# Shaping a minibinder against a toxin-antitoxin repressor

An arginine projects from a helix of the target, beside a patch of leucines and aromatic rings bordered by acidic side chains. This site belongs to a cytotoxic translational repressor of a toxin-antitoxin stability system from Pseudonocardiales, and the binder is a helical protein of 78 residues. All structures and binding changes described here are computed predictions, not measurements.

Target sequence: MAYRIVTDPRVLDQIRKLPDDVLDDFVEVYDFLELVPWSAPPYNIAKPDGPMRQLDFAEGRGCVTYLVLDDQDRVDVLDVTWLG

Starting binder: MRRVYERLRRIFSEEYAPKYEELFEKFEEAGFDEEKMKRLLQEFLKKYPHVPRPEAEIFHELFVRKVRIAMRKARAAA

Backbone model:
Amino acid sequence: MAYRIVTDPRVLDQIRKLPDDVLDDFVEVYDFLELVPWSAPPYNIAKPDGPMRQLDFAEGRGCVTYLVLDDQDRVDVLDVTWLG
Amino acid sequence: MRRVYERLRRIFSEEYAPKYEELFEKFEEAGFDEEKMKRLLQEFLKKYPHVPRPEAEIFHELFVRKVRIAMRKARAAA
Repeated sequence: MAYRIVTDPRVLDQIRKLPDDVLDDFVEVYDFLELVPWSAPPYNIAKPDGPMRQLDFAEGRGCVTYLVLDDQDRVDVLDVTWLG
Repeated sequence: MRRVYERLRRIFSEEYAPKYEELFEKFEEAGFDEEKMKRLLQEFLKKYPHVPRPEAEIFHELFVRKVRIAMRKARAAA
């Protein structure tokens, strides 16, 4: 079962700032989110079963925060942080 | 270039995928020339006003960056 990914419009400005080589790594995150979004660590470690997850990419230099909405088979991408 | 375009499109929405596929075919016919792709995008946005312009413009900004990289690699190999 694949999840439908919805990217928050405010995140798009964060994505456009990614370096070109990092963008390739970021695009692979969307494969992960479609198939196994629950496999990433929880955003809040005190809520390990919480639907808000956080996934590192580009060897930990970038981080995606997203929300899993199982009742809608949907993942909402909420934040992309690039640490450089 | 088709695979690159399709993977980037998932970031911005699959709702308009058939329309974007039509646009990609025009990019291919234009040989991925940057100025022609810019013009084709504006014609596309006029033809399909429901497509969110900010998202479409960021999507194609990223695609043009990928085209530039591909052209640079081709020149280096020659």

The binder meets the target mainly through helices 1 and 4. Each variant mutates the baseline, the best binder so far, and replaces it only if it is predicted to bind better.

## Ile11Asn

Ile11Asn is expected to hurt badly. On helix 1, the isoleucine rests against target Phe26 and Tyr30 while its backbone hydrogen-bonds to Thr7. The variant cannot be placed reliably, probably because a polar amide suits this aromatic patch poorly.

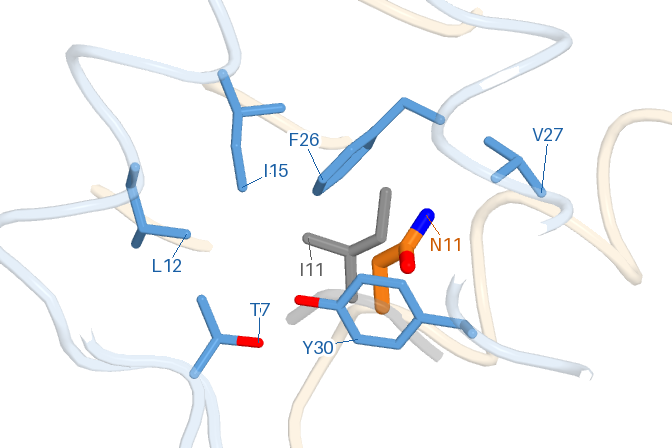
Ile11Asn overlaid on the baseline pose, with the old side chain gray, the new one orange, and target residues including Phe26 and Tyr30 blue. The close-ups each come from a single predicted structure, whose polar contacts are dashed; only those that persist from model to model count as bonds in the text.

## Ile11Gly + Glu55Asp

Ile11Gly + Glu55Asp underperforms severely in silico. Glycine removes the side chain facing the target's aromatic rings, and aspartate shortens the helix 4 residue touching target Leu12. No dependable complex emerges, and neither mutation can be blamed alone.

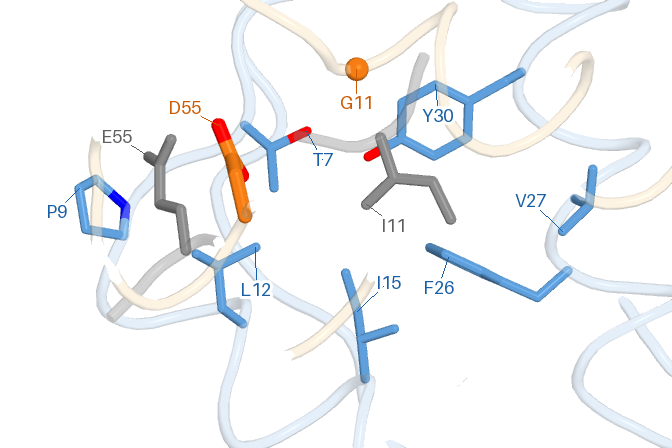
Ile11Gly + Glu55Asp overlaid on the baseline pose, near target Leu12, Phe26 and Tyr30.

## Glu61Arg

With Glu61Arg, the design is predicted to bind far worse. The helix 4 glutamate forms a salt bridge with target Arg16. Reversing its charge plausibly turns attraction into repulsion, and the binder's position becomes uncertain.

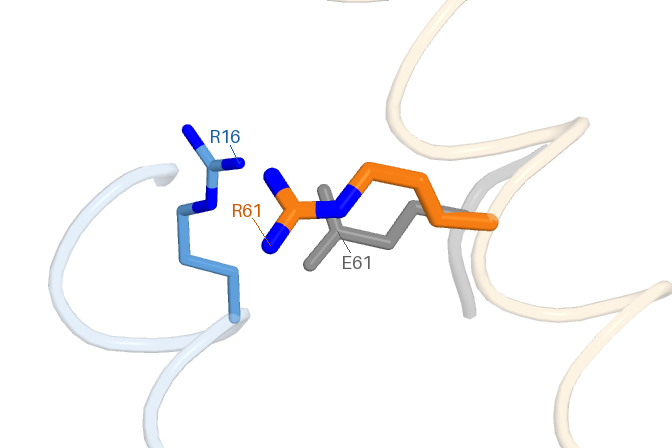
Glu61Arg overlaid on the baseline pose, beside target Arg16.

## Ile58Lys + Leu62Arg

Ile58Lys + Leu62Arg is expected to hurt greatly. On helix 4, Ile58 lies against target Leu12 and Arg16, and Leu62 against target Leu23. The variant has no convincing placement, perhaps because it brings positive charges onto a largely nonpolar surface beside an arginine.

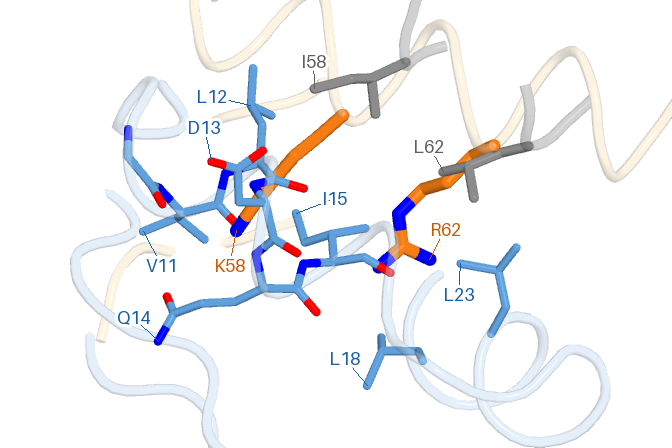
Ile58Lys + Leu62Arg overlaid on the baseline pose, near target Leu12 and Leu23.

## Leu8Phe + Leu62Val

Leu8Phe + Leu62Val leaves predicted binding about the same. Both original leucines touch target Leu23. Valine keeps that contact, whereas phenylalanine only grazes target Val27, whose backbone gains a hydrogen bond from binder Arg10. These nonpolar replacements seem tolerated together, but are not kept.

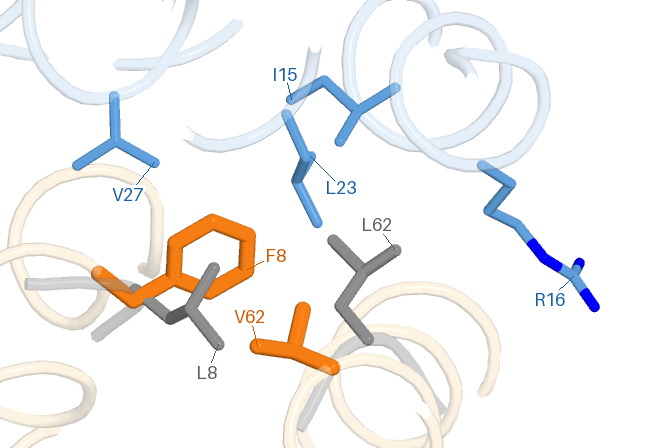
Leu8Phe + Leu62Val near target Leu23 and Val27.

## Glu61Leu

In silico, Glu61Leu underperforms by a wide margin. Leucine cannot form the salt bridge to target Arg16, and no reliable pose results. Since a neutral replacement fails as the positive one does, the attraction itself appears important.

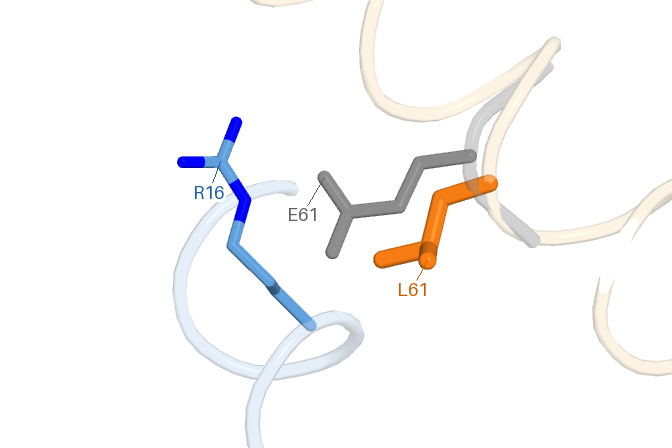
Glu61Leu beside target Arg16.

## Arg65Met

Arg65Met is predicted to bind much worse. This helix 4 arginine pairs with target Asp20 and hydrogen-bonds to the backbone of target Arg16 and Leu18. Methionine offers length without charge or hydrogen-bond donors, which may explain why the complex becomes uncertain.

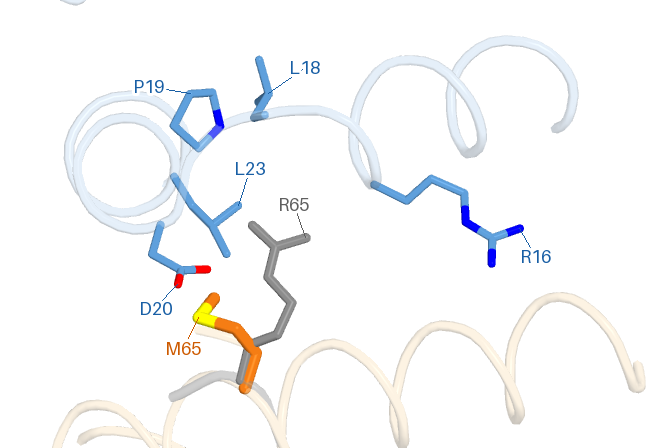
Arg65Met overlaid on the baseline pose, near target Arg16, Leu18 and Asp20.

## Glu55Trp

Glu55Trp is expected to hurt severely. The glutamate leans on target Leu12, but with tryptophan the binder finds no trustworthy position. The large indole ring may not fit here.

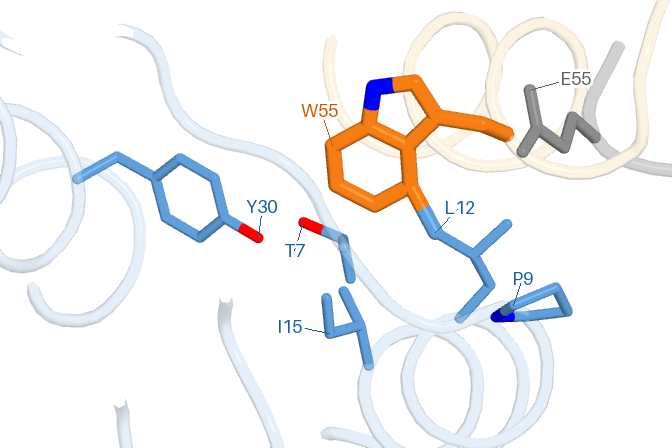
Glu55Trp near target Pro9 and Leu12.

## Lys66Leu

Lys66Leu outperforms the baseline in silico. The helix 4 lysine touches target Leu23, bridges to Asp24 and hydrogen-bonds to the backbone of Asp20. Leucine gives up the polar links and nestles against Leu23 and Asp24.

Meanwhile, binder Arg7 gains salt bridges to target Asp24 and Glu28 and a hydrogen bond to the Asp24 backbone, while binder Ile11 loses target Phe26. The benefit could come from nonpolar packing, this rearrangement, or both. Lys66Leu is carried forward.

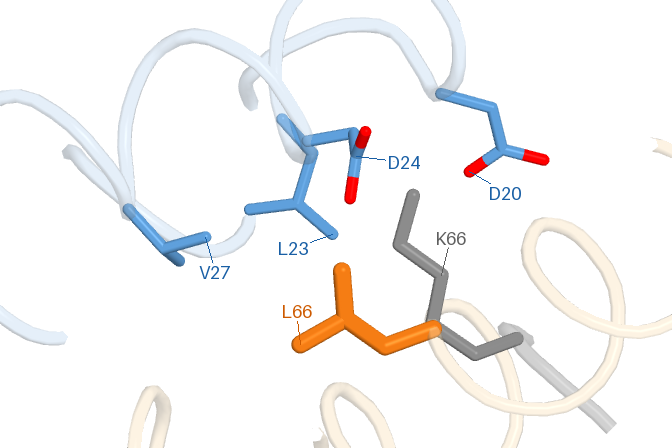
Lys66Leu near target Asp20, Leu23 and Asp24.

## Arg7Lys + Ile11Leu

Arg7Lys + Ile11Leu is predicted to bind better. The salt bridges of position 7 shift from target Asp24 and Glu28 to Glu28 and Asp31. Leu11 retains the contacts with target Thr7 and Tyr30 and also reaches Ile15. Elsewhere, binder Arg10 settles against target Glu34, and binder Glu55 eases away from target Leu12.

Each mutation preserves its position's chemistry, suggesting a refinement of shape, though their contributions cannot be separated. Both join the baseline.

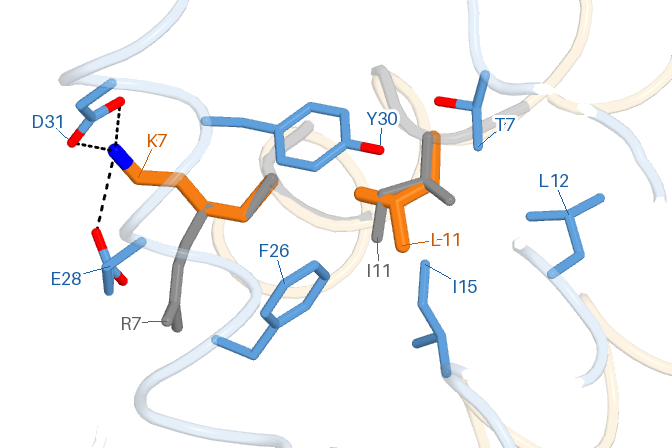
Arg7Lys + Ile11Leu near target Ile15, Glu28, Tyr30 and Asp31.

## Ile58Arg

Ile58Arg underperforms in silico. Arginine maintains contact with target Leu12 and Arg16 and adds a salt bridge to Asp13, but its charge sits close to that of Arg16. The repulsion may outweigh the new attraction.

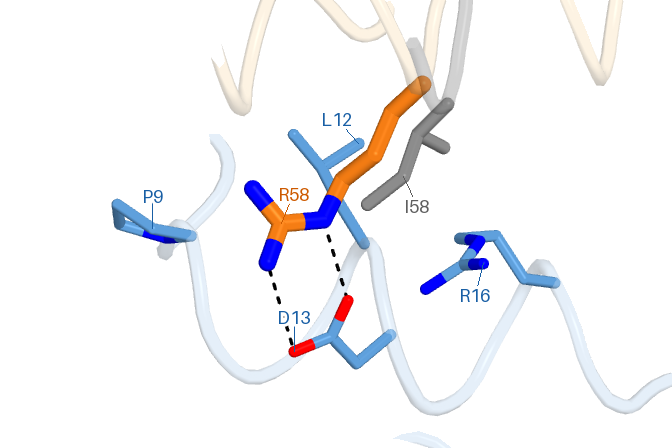
Ile58Arg near target Leu12, Asp13 and Arg16.

## Glu55Val

Glu55Val is expected to make little difference. Valine sits against target Leu12, which the glutamate now only brushes. A compact nonpolar residue seems acceptable here, but the added contact brings no evident gain, so the baseline keeps Glu55.

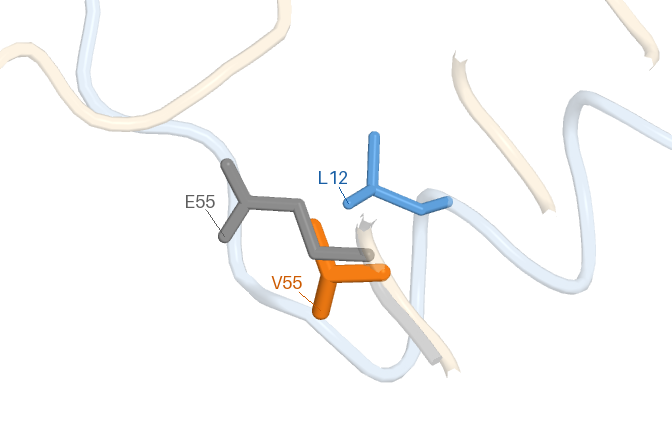
Glu55Val beside target Leu12.

## Arg10Asn

Arg10Asn is predicted to bind far worse. From helix 1, arginine bridges to target Asp31 and Glu34, hydrogen-bonds to the Val27 backbone and lies along Tyr30. Asparagine still touches Tyr30 and hydrogen-bonds to Glu34, but a short, neutral side chain apparently cannot replace the charge pairing.

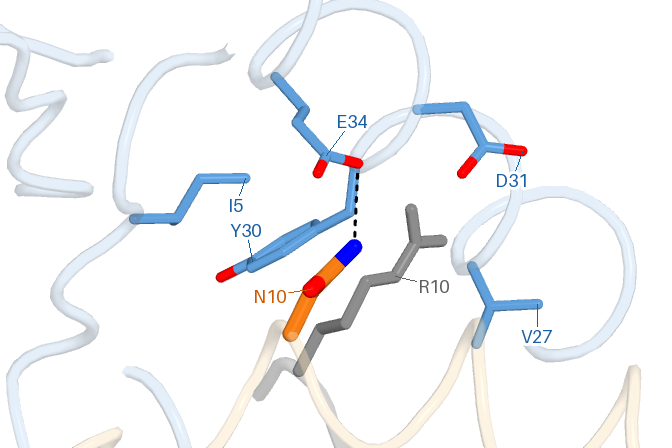
Arg10Asn near target Tyr30, Asp31 and Glu34.

## Leu11Arg

Leu11Arg underperforms heavily in silico. It puts a charge where leucine meets target Ile15 and Tyr30, and the binder no longer docks convincingly. As with asparagine and glycine, loss of a fitting hydrophobic side chain is a likely cause.

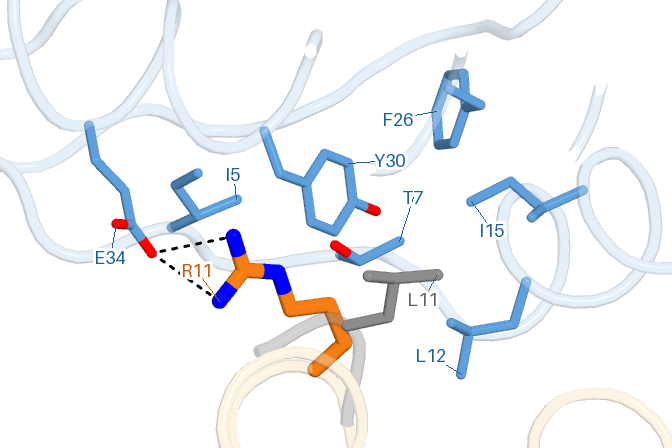
Leu11Arg near target Ile15, Phe26 and Tyr30.

## Leu11Ile + Leu66Arg

Together, Leu11Ile + Leu66Arg are expected to hurt badly. Isoleucine trades target Ile15 for Phe26, while arginine touches target Leu23 and bridges to Asp24. Binder Glu55 regains target Leu12, but binder Lys7 and Ile69 lose packing against target Glu28 and Asp24, respectively. Both mutations move back toward the starting chemistry, and either could be responsible.

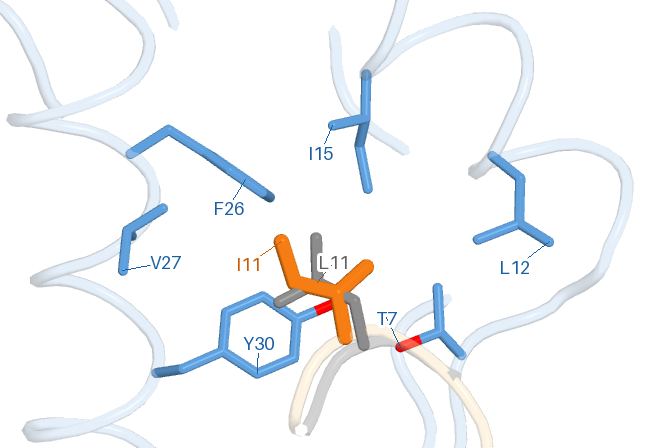
The Leu11Ile mutation near target Ile15, Phe26 and Tyr30.

## Phe12Lys

Phe12Lys is predicted to bind much worse. The phenylalanine, in a binder loop, covers target Leu12, whereas lysine finds no lasting partner. Binder Lys7 shifts from target Glu28 toward Val27, and binder Arg10 loses some contacts, so the ring may also help position helix 1.

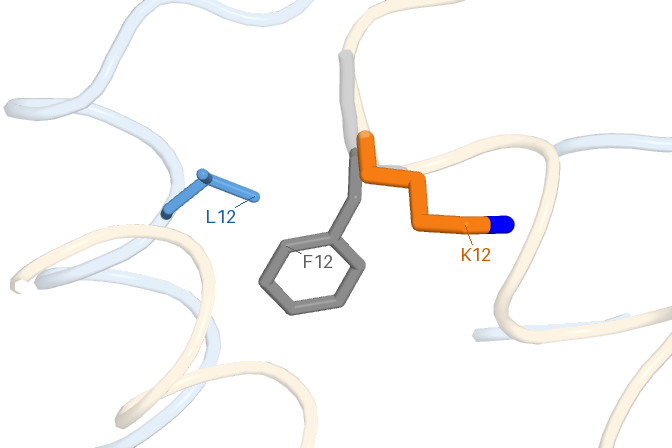
Phe12Lys beside target Leu12.

## Pro54His

Pro54His is expected to help. The helix 4 proline makes no consistent contact, but histidine reaches target Asp13 and hydrogen-bonds to it. This probably extends the interface without sacrificing existing interactions, and the mutation is kept.

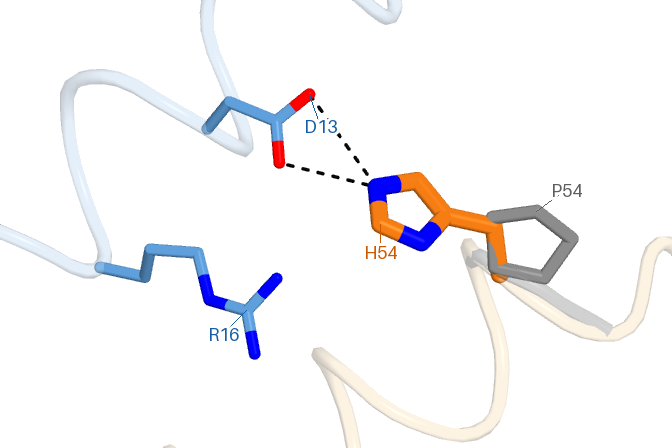
Pro54His near target Asp13 and Arg16.

## Arg10Asn on the His54 baseline

On this baseline, Arg10Asn underperforms sharply in silico. Asparagine retains only the contact with target Tyr30, losing those with Val27, Asp31 and Glu34. The histidine on helix 4 evidently does not compensate for the missing salt bridges.

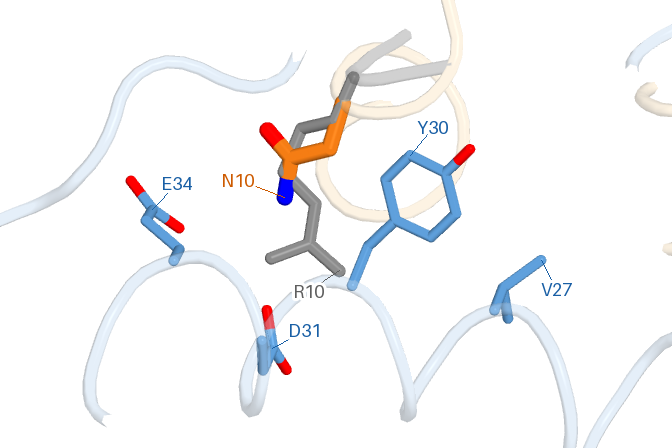
Arg10Asn near target Val27, Tyr30, Asp31 and Glu34.

## Arg7Lys + Ile11Leu + Pro54His + Lys66Leu

The best design combines these four mutations. It is predicted to bind far better than the start, with a confidently modelled interface.

Final binder: MRRVYEKLRRLFSEEYAPKYEELFEKFEEAGFDEEKMKRLLQEFLKKYPHVPRHEAEIFHELFVRLVRIAMRKARAAA

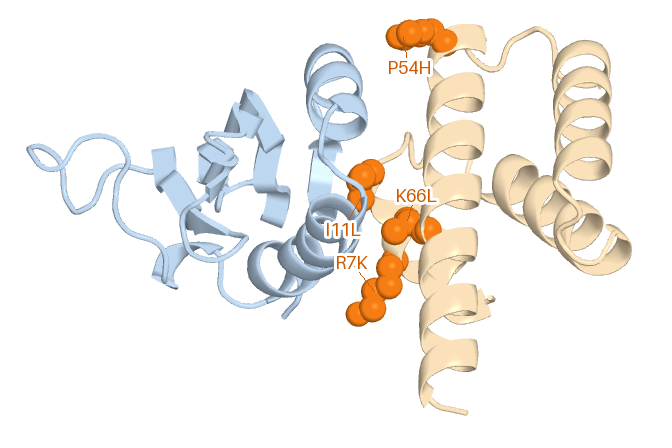
The final complex, with the target pale blue, the binder pale orange and the side chains that differ from the start as orange spheres.

## What this target wants from a binder

The predictions favor a nonpolar center: binder Leu11 against target Ile15 and Tyr30, binder Phe12 and Ile58 over target Leu12, and binder Leu62 and Leu66 against target Leu23.

Around that center, they favor complementary charges. Binder Lys7 and Arg10 face the acidic stretch of target Glu28, Asp31 and Glu34. Binder Glu61 pairs with target Arg16, and binder Arg65 holds target Asp20 and the nearby backbone. Histidine at binder position 54 supplies a hydrogen bond to target Asp13.

On the binder, the predictions argue against neutralizing positions 10, 61 or 65, making position 11 polar, or placing tryptophan at 55, where valine is tolerated. They also disfavor positive charge at 12, 58, 61 and 66, even where it offers a salt bridge, as it does at 58 and 66.